Antibody substitutions against a DUF721 domain-containing protein

The starting design is an antibody Fv, modelled against a DUF721 domain-containing protein from Candidatus Moranbacteria.

Target: MKSLRDLLNKKNVGKAAEADAKTIESVFFDVLGKELKNVERSDVREVKVKDKKILVRTIHPAVASEIWRKREKIKNKINEELGKETVEVIKAK

Starting design: VH: EVQLQQSGAELVKPGASVKLSCTSSGFTFTLSYSQWVKQRPEEGLEWIGRINPRSGRTKYDPKFQGKATITVDTSSNTAYLQLNSLTSEDTALYYCTRLALSGGIQAQYWGQGTLVTVSA VL: DIQMTQSPASLSASVGETVTITCRASGNIFNSLSWFQQKQGKSPQLLVYSASNLADGVPSRFSGSGSGTQYSLKINSLQPEDFGTYYCQHNSIDESTFGGGTKLEIK

The two are predicted to dock like this:
Amino acid sequence: MKSLRDLLNKKNVGKAAEADAKTIESVFFDVLGKELKNVERSDVREVKVKDKKILVRTIHPAVASEIWRKREKIKNKINEELGKETVEVIKAK
Amino acid sequence: EVQLQQSGAELVKPGASVKLSCTSSGFTFTLSYSQWVKQRPEEGLEWIGRINPRSGRTKYDPKFQGKATITVDTSSNTAYLQLNSLTSEDTALYYCTRLALSGGIQAQYWGQGTLVTVSA
Amino acid sequence: DIQMTQSPASLSASVGETVTITCRASGNIFNSLSWFQQKQGKSPQLLVYSASNLADGVPSRFSGSGSGTQYSLKINSLQPEDFGTYYCQHNSIDESTFGGGTKLEIK
């Protein structure tokens, strides 16, 4: 069990941070490219991360449908890397 | 300013092991992975592997499975590369880098390199 | 695993010329590609990240482009300080892969 002093000492040097929205977005795109080989970065207009949800706006319903089909696999991969309960829902439109 | 300071050069005999270190400073709230890269003289860059310091999970290039072990001490912001069963093939410059997960995935920060020389 | 094929392996050019170096990925890397310059005896330096974004302090004569599996680094109006070795790199949370490098030499 780490002491309070150990926990406080980590916050300024080498501290592991909780994943922020921008980090989740970056990992989402990395996973997306691995899972959906035919989807280009320009096919995704916007990614919003809020309250453990990823909301994806795409250029076409077919792209959104592809992301929706893979949503659980994408979610699981993100949570494997960034920690359980980082993402609960992925929605695409 | 982010700086990665690597340990000094090593001269070692075949069959030995060596443990290299890389200490980061100026890094406060960026989620990142520590990575190691090999470069033999007059050769290209080879990715060895990385560690997620938050989870301790490692990934290795298959060529380095069993050869390399990457660890981290988060209290000192120091990553380590251990190389086992050294041969002349392991004579190389070894870089540490940090893979930043903020605003994109890129290896923005590189150490100065540590030369390992394996000589009978 | 993603493999990166970089070409050419070496290139001779004169100051003032424009050169282009290419990397091809074995699968879609979603623009997660960086370009590095390495001068002899030095650590690699980041030139371009996310395929087309110039790193801070890099001269505008450098530019990156590409998408999907094909990416390029272009150096306009080559300067004496541009000679060295160039690498592309795909970085992901699972793996990182370097291209084989391009040695850019003065003609």
């Amino acid at each position: 069990m780490k002491s309070l002093r150990d926990l406080l000492n980590k916050k300024n040097v080498g501290k592991a941070a909780e994943a922020d929205a921008k980090t989740i977005e970056s990992v989402f795109f990395d996973v997306l490219g691995k899972e959906l080989k035919n989807v280009e970065r320009s096919d995704v207009r916007e990614v919003k991360v809020k309250d453990k949800k990823i909301l994806v706006r795409t250029i076409h319903p077919a792209v959104a449908s592809e992301i929706w089909r893979k949503r659980e696999k994408i979610k699981n991969k993100i949570n494997e890397e960034l920690g359980k309960e980082t993402v609960e829902v992925i929605k695409a439109k | 300013e982010v700086q990665l300071q690597q340990s000094g050069a090593e001269l070692v005999k075949p069959g030995a092991s060596v443990k290299l270190s890389c200490t980061s400073s100026g890094f406060t709230f960026t989620l990142s992975y520590s990575q190691w890269v090999k470069q033999r003289p007059e050769e290209g860059l080879e990715w060895i592997g990385r560690i997620n310091p938050r989870s301790g999970r490692t990934k290795y290039d298959p060529k380095f499975q069993g050869k390399a072990t990457i660890t981290v001490d988060t209290s000192s912001n120091t990553a380590y590369l251990q190389l086992n069963s050294l041969t002349s093939e392991d004579t190389a410059l070894y870089y540490c880098t940090r893979l930043a997960l903020s605003g994109g995935i890129q290896a923005q920060y590189w150490g100065q390199g540590t030369l390992v020389t394996v000589s009978a | 695993d993603i493999q990166m094929t970089q070409s050419p392996a070496s290139l001779s050019a004169s100051v003032g010329e424009t050169v282009t170096i290419t990397c091809r990925a074995s699968g879609n890397i979603f623009n997660s590609l960086s370009w590095f310059q390495q001068k002899q005896g030095k650590s690699p330096q980041l030139l371009v990240y996310s395929a087309s974004n110039l790193a801070d302090g890099v001269p505008s004569r450098f530019s990156g482009s590409g998408s999907g599996t094909q990416y390029s680094l272009k150096i306009n109006s080559l300067q004496p300080e541009d000679f060295g070795t160039y690498y592309c790199q795909h970085n992901s949370i699972d793996e990182s892969t370097f291209g084989g490098g391009t040695k850019l030499e003065i003609k």

Numbering is sequential along each chain and follows no antibody convention. All structures and binding effects here are computed predictions, not laboratory measurements.

The Fv sits on a largely helical, highly charged surface. Heavy-chain Tyr33, Arg50 and Arg57 gather around target Glu80 and Glu81, while CDR-H3 lies beside target Thr23 and Ser26. Light-chain Phe30 rests where a target helix meets a loop, and CDR-L3 reaches target Asp30, Lys34 and Lys77. Each step alters the template, meaning the best design so far, and is compared with it.

1. Light-chain Asp94 to Pro replaces a CDR-L3 residue that forms a salt bridge with target Lys77 but lies near the like-charged Glu81. Predicted affinity is about the same, and the template stays. The Fv adopts a different pose, with the proline against target Asn38. Losing an attraction and a repulsion together may roughly balance out.

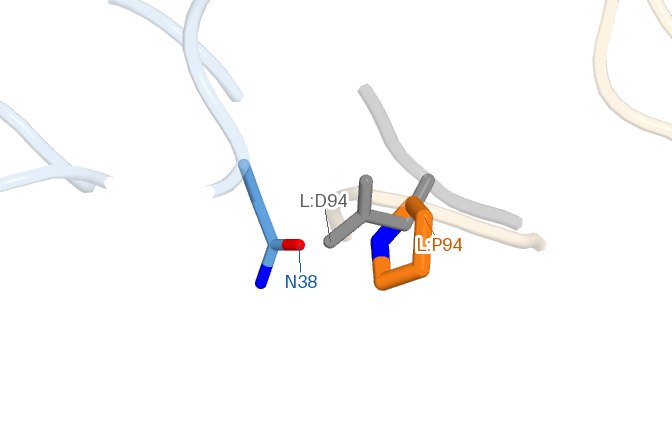
Light-chain Asp94 to Pro near target Asn38, the old binder overlaid on the new pose, with the old side chain gray, the new one orange and target residues blue. In every panel, a dashed line is a polar contact in that particular model; the discussion ignores those that don't recur across predictions.

2. Heavy-chain Pro53 to Thr and Arg54 to Leu accompany light-chain Ser92 to Thr. Pro53 has no steady contact, Arg54 rests on target Ala16, and Ser92 hydrogen-bonds to target Lys34. Predicted affinity holds level, so none is kept. Thr53 makes no lasting contact, Leu54 grazes target Ala16, and Thr92 brushes target Asp30. As the pose shifts, heavy-chain gains at target Glu81 and Leu82 may offset losses at Ala19, Thr23 and Ser26.

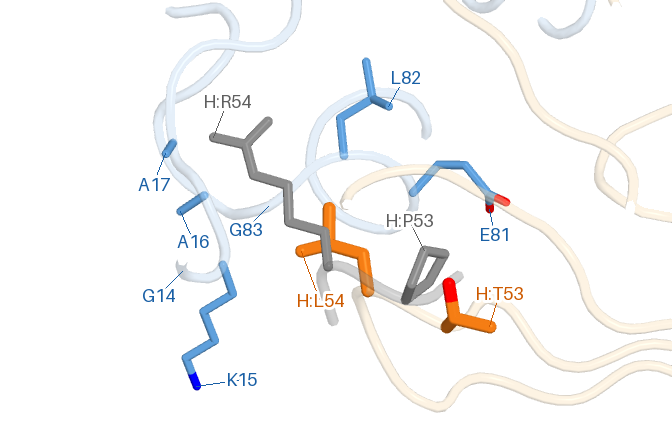
Heavy-chain Arg54 to Leu and Pro53 to Thr, with target Ala16, Glu81 and Leu82.

3. Heavy-chain Phe29 to Ile and Arg57 to Leu come with light-chain Ser92 to Ala. Phe29 leans on target Lys15, Arg57 forms salt bridges with target Glu80 and Glu81, and Ser92 bonds to target Lys34. Predicted affinity decreases, and the variant is dropped. No reliable pose emerges. Lost polar contacts could contribute, but the substitutions cannot be judged separately.

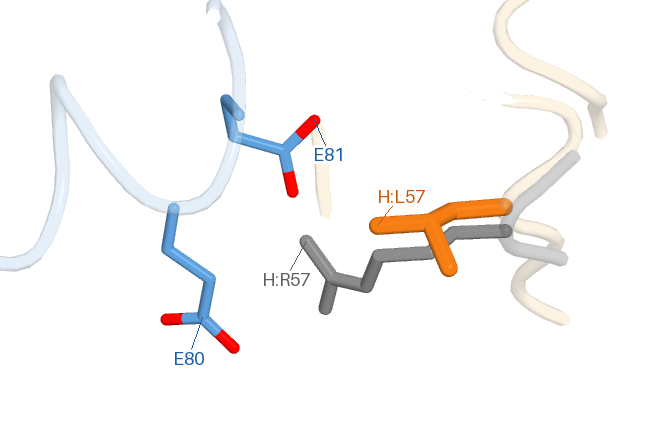
Heavy-chain Arg57 to Leu, overlaid on the template's pose beside target Glu80 and Glu81.

4. Light-chain Asp94 to Phe again replaces the carboxylate near target Lys77 and Glu81. Predicted affinity increases, and this becomes the template. In a shifted pose, the ring lies against target Asp30, Val31, Lys34 and Lys77, while light-chain Ser92 and Ile93 settle onto target Asp30. Proline also removed the charge, without benefit, so the gain probably comes from the ring covering the valine and the lysines' hydrocarbon stems.

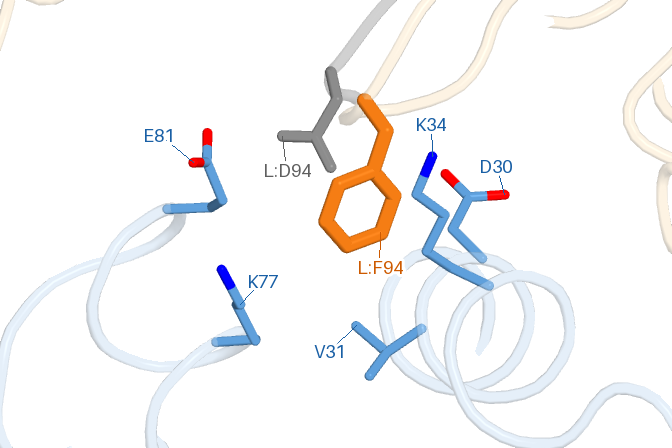
Light-chain Asp94 to Phe among target Asp30, Val31, Lys34, Lys77 and Glu81.

5. Heavy-chain Arg57 to Asn removes a CDR-H2 side chain that now rests on target Glu80 and forms a salt bridge with it. There is no appreciable change in predicted affinity, and arginine stays. The pose shifts, and asparagine only just reaches target Glu80. The bridge seems dispensable, perhaps because water competes for both charges.

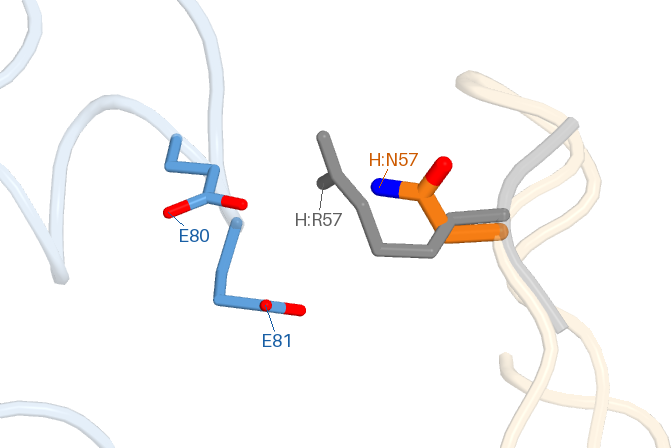
Heavy-chain Arg57 to Asn beside target Glu80 and Glu81.

6. Heavy-chain Ile105 to Ala trims a CDR-H3 residue lying against target Ser26. The template stands, with predicted affinity essentially unchanged. The pose shifts and alanine has no steady partner, suggesting that this packing contributes little.

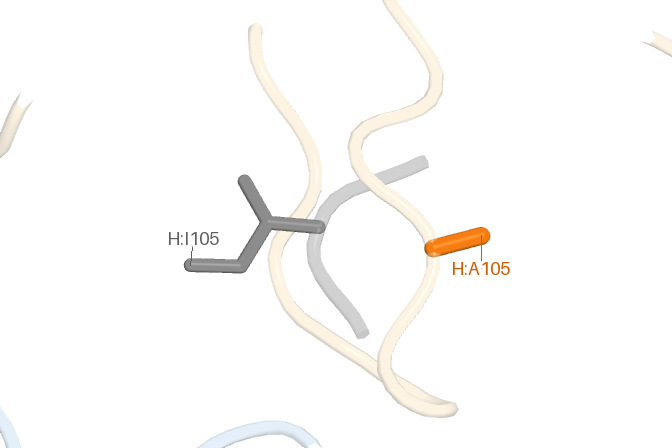
Heavy-chain Ile105 to Ala, with the old binder overlaid on the new pose.

7. Heavy-chain Tyr33 to Glu and Gly104 to Asn join light-chain Phe30 to Val. Tyr33 hydrogen-bonds to target Glu81, and the Gly104 backbone to target Thr23. Phe30 sits among target Phe29, Leu32, Gly33, Val39, Glu40 and Arg41. Predicted affinity decreases sharply, and the set is discarded. The Fv cannot be placed with confidence. An acid facing target Glu81 and a valine too small for the ring's site are both plausible causes, though neither is isolated.

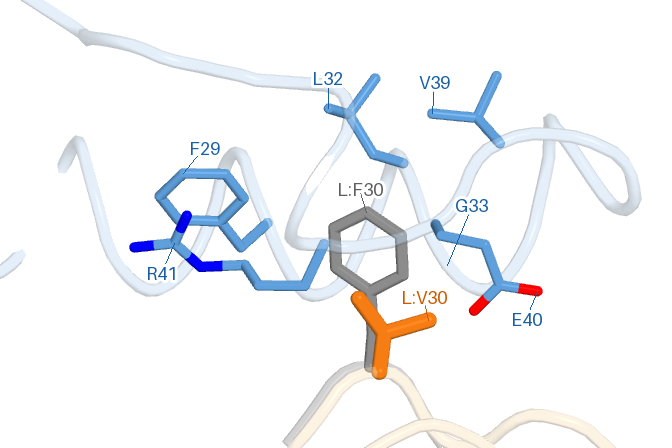
Light-chain Phe30 to Val, overlaid on the template's pose near target Phe29, Leu32 and Val39.

8. Heavy-chain Arg54 to Lys and Ile105 to Leu are combined with light-chain Asn31 to Asp. Arg54 bonds to the backbone of target Leu82, Ile105 contacts target Ser26, and Asn31 brushes target Arg41. Predicted affinity hardly moves, and nothing carries forward. Lys54 skims target Leu82 and Gly83, Leu105 meets target Ser26 and Val27, and Asp31 rests on target Arg41. Heavy-chain Asn52 and Arg57 gain bonds to the target backbone, possibly compensating for the one lost.

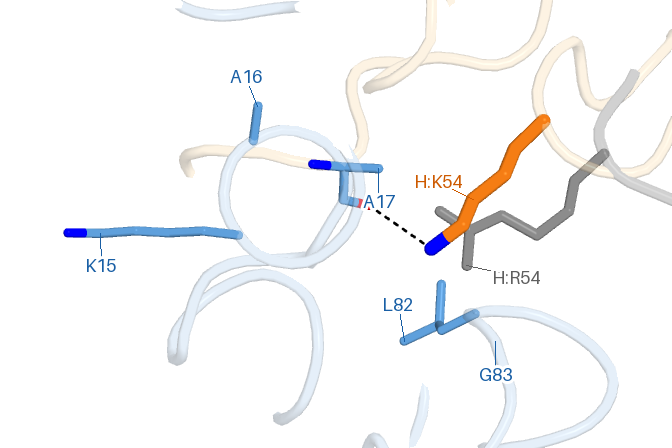
Heavy-chain Arg54 to Lys near target Ala17, Leu82 and Gly83.

9. Light-chain Ser92 to Arg enlarges a residue sitting against target Asp30. Predicted affinity decreases steeply, so serine remains. No dependable pose is found. Although arginine could pair with the aspartate, it probably lacks room against the helix and may be repelled by target Lys34.

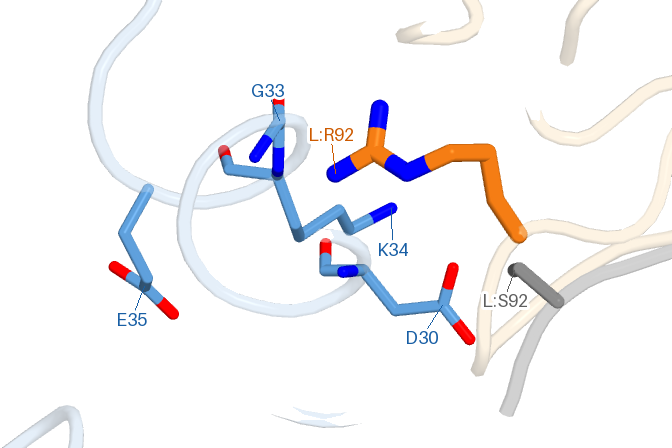
Light-chain Ser92 to Arg, overlaid on the template's pose near target Asp30 and Lys34.

10. Heavy-chain Phe27 to Met and Arg54 to Tyr are made with light-chain Ser92 to Asn. Phe27 has no lasting contact, Arg54 bonds to the target Leu82 backbone, and Ser92 meets target Asp30. The result is a large decrease in predicted affinity, and the template is retained. The pose is uncertain. Crowding at light-chain position 92 would fit step 9, but either heavy-chain substitution could be responsible.

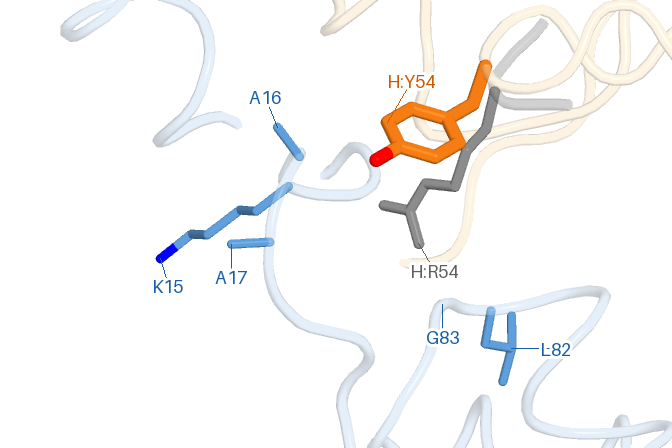
Heavy-chain Arg54 to Tyr, overlaid on the template's pose near target Ala17 and Leu82.

11. Light-chain Glu95 to Trp replaces a residue that now only grazes target Lys34. Predicted affinity stays much the same, and glutamate is kept. The pose shifts and tryptophan finds no steady contact, so its large ring apparently has nothing to cover.

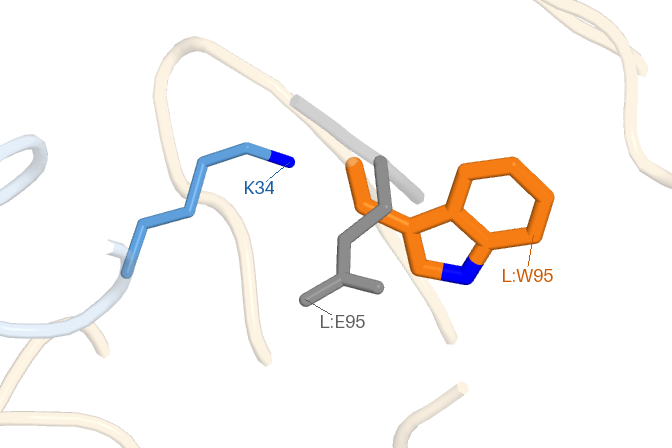
Light-chain Glu95 to Trp with target Lys34.

12. Heavy-chain Ser102 to His alters a CDR-H3 residue in light contact with target Asp20 and Thr23. Predicted affinity increases, and His102 enters the template. Histidine brushes the same residues plus target Arg5, while heavy-chain Asn52 gains a hydrogen bond to the target Glu81 backbone. These modest changes do not clearly explain the gain.

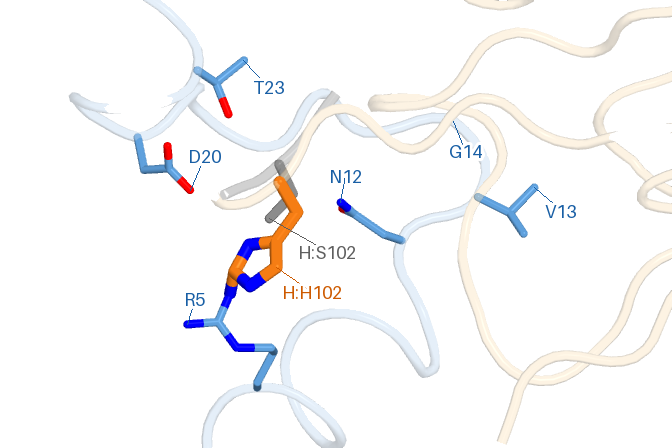
Heavy-chain Ser102 to His near target Arg5, Asp20 and Thr23.

13. Light-chain Phe94 to Arg replaces the ring lying on target Asp30, Val31 and Lys34. A large decrease in predicted affinity follows, and phenylalanine stays. The Fv takes a different pose, with arginine just reaching target Asn38. The likely cost is lost nonpolar packing, compounded by a positive charge near the target's lysines.

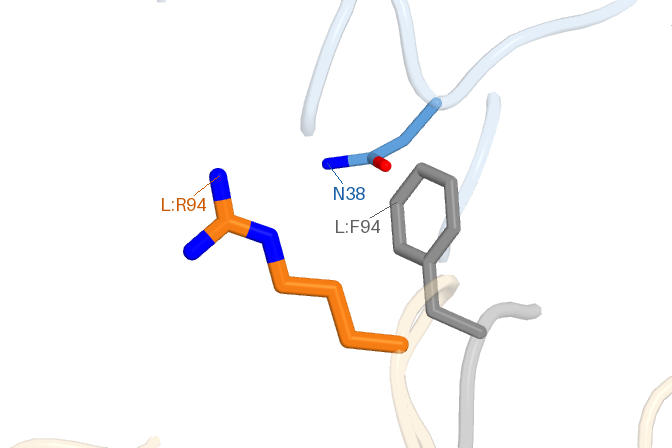
Light-chain Phe94 to Arg near target Asn38, with the old binder overlaid on the new pose.

14. Light-chain Phe30 to Trp enlarges the CDR-L1 ring held among target Phe29, Leu32, Gly33, Val39, Glu40 and Arg41. Predicted affinity is little changed, leaving the template as it is. Tryptophan touches the same residues, so the site seems to accept either ring. Heavy-chain His102 gains a backbone bond to target Thr23, while heavy-chain Asn52 loses its bond to target Glu81.

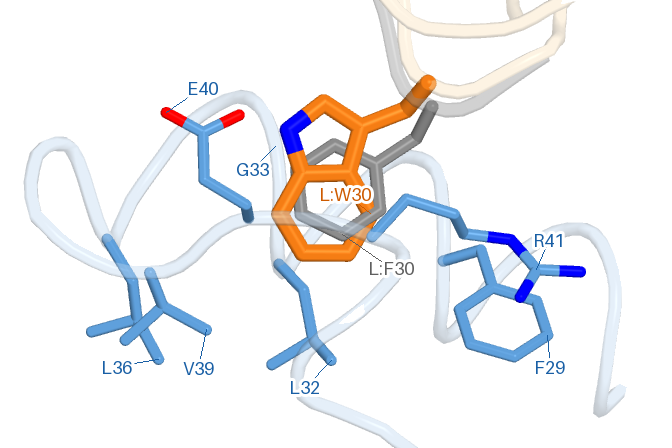
Light-chain Phe30 to Trp among target Phe29, Leu32, Val39 and Arg41.

15. Heavy-chain Asn52 to Leu and Gly103 to Leu accompany light-chain Ile93 to Leu. Asn52 bonds to the target Glu81 backbone, and the Gly103 backbone to target Asp20 and Thr23. Ile93 contacts target Val27 and Glu81, with a backbone bond to Asp30. Predicted affinity decreases, and none is adopted. In a shifted pose, Leu52 and Leu103 merely graze the target. Leu93 keeps its backbone bond but leaves target Val27, and light-chain Ser32 and Ser92 lose their contacts with target Asp30. Together, these losses probably outweigh a regained salt bridge between heavy-chain Arg57 and target Glu81.

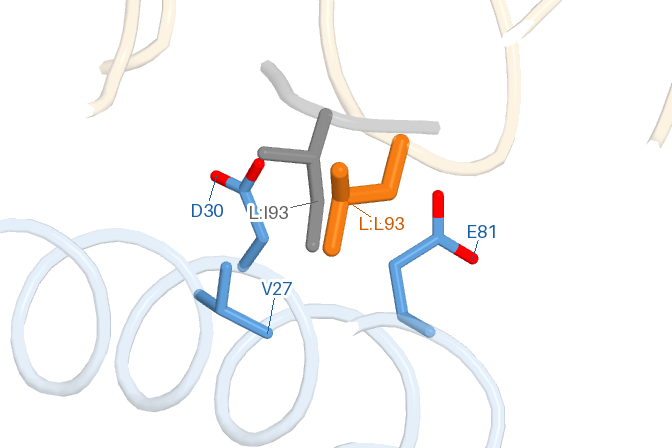
Light-chain Ile93 to Leu with target Val27, Asp30 and Glu81.

16. Heavy-chain Gly104 to Arg joins light-chain Phe30 to Trp and Ser92 to Thr. The Gly104 backbone bonds to target Thr23, Phe30 occupies its site around target Phe29 and Val39, and Ser92 meets target Asp30. Predicted affinity increases, and all three enter the template. With the pose shifted, Trp30 also reaches target Val44 and hydrogen-bonds to the Val39 backbone. Thr92 stays on target Asp30, and Arg104 has no steady contact. Heavy-chain Asn52, Arg54 and His102 gain contacts with target Glu81, Ala17 and Lys22 respectively, though bonds to Asp20 and Asp30 are lost elsewhere. Tryptophan alone was neutral, so the gain may reflect the other substitutions or the combination reseating the Fv.

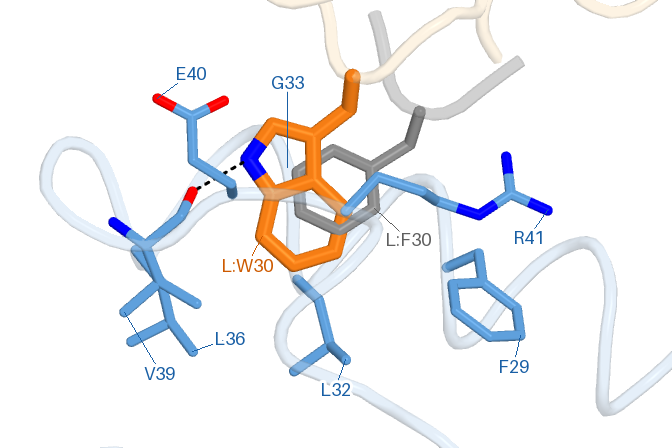
Light-chain Phe30 to Trp with target Phe29, Leu32, Val39 and Arg41.

17. Heavy-chain Thr28 to Asp adds a charge at a CDR-H1 position with no steady target contact. Predicted affinity decreases, so threonine remains. Aspartate brushes target Leu8, and heavy-chain Phe27 now leans on that leucine. The contacts offer no clear explanation.

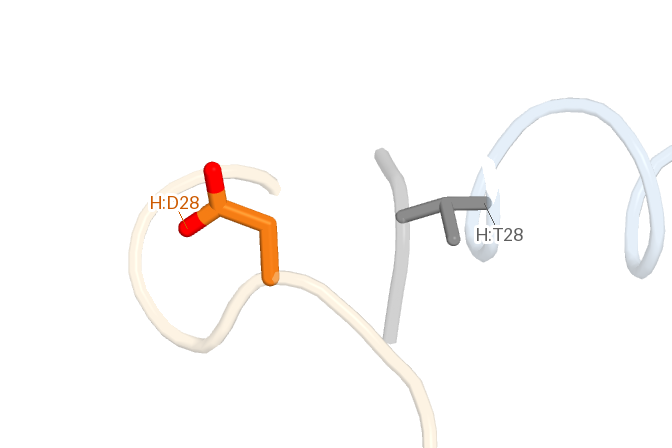
Heavy-chain Thr28 to Asp, with the old binder overlaid on the new pose.

The best design is the template from step 16, carrying heavy-chain His102 and Arg104 and light-chain Trp30, Thr92 and Phe94. Its predicted affinity is far higher than the starting design's, and its interface is modelled with confidence.

Final design: VH: EVQLQQSGAELVKPGASVKLSCTSSGFTFTLSYSQWVKQRPEEGLEWIGRINPRSGRTKYDPKFQGKATITVDTSSNTAYLQLNSLTSEDTALYYCTRLALHGRIQAQYWGQGTLVTVSA VL: DIQMTQSPASLSASVGETVTITCRASGNIWNSLSWFQQKQGKSPQLLVYSASNLADGVPSRFSGSGSGTQYSLKINSLQPEDFGTYYCQHNTIFESTFGGGTKLEIK

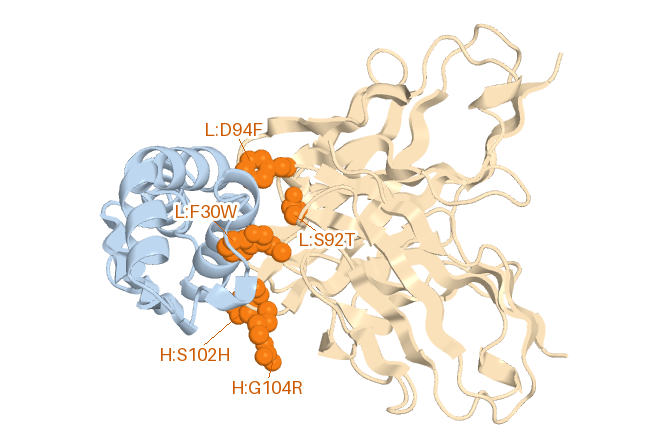
The final complex, with the target pale blue, the binder pale orange and side chains that differ from the start as orange spheres.

The predictions favor aromatic rings on this charged target's nonpolar patches. Light-chain position 94 does best with phenylalanine, over target Val31 and the neighbouring lysines. Light-chain position 30 accepts phenylalanine or tryptophan between target Phe29 and Val39. Between these rings, a small serine or threonine suits light-chain position 92, while the Ile93 backbone bonds to target Asp30.

On the heavy chain, the favored design keeps the hydrogen-bonding Tyr33 and Asn52 at target Glu81, and His102 and Gly103 against target Lys22 and Ser26. Of these, only His102 was tested alone. Heavy-chain positions 57 and 105 and light-chain position 95 appear more forgiving.

The predictions argue against arginine at light-chain 92 or 94 and aspartate at heavy-chain 28. Less certainly, they discourage shrinking the ring at light-chain 30 or placing an acid opposite target Glu81.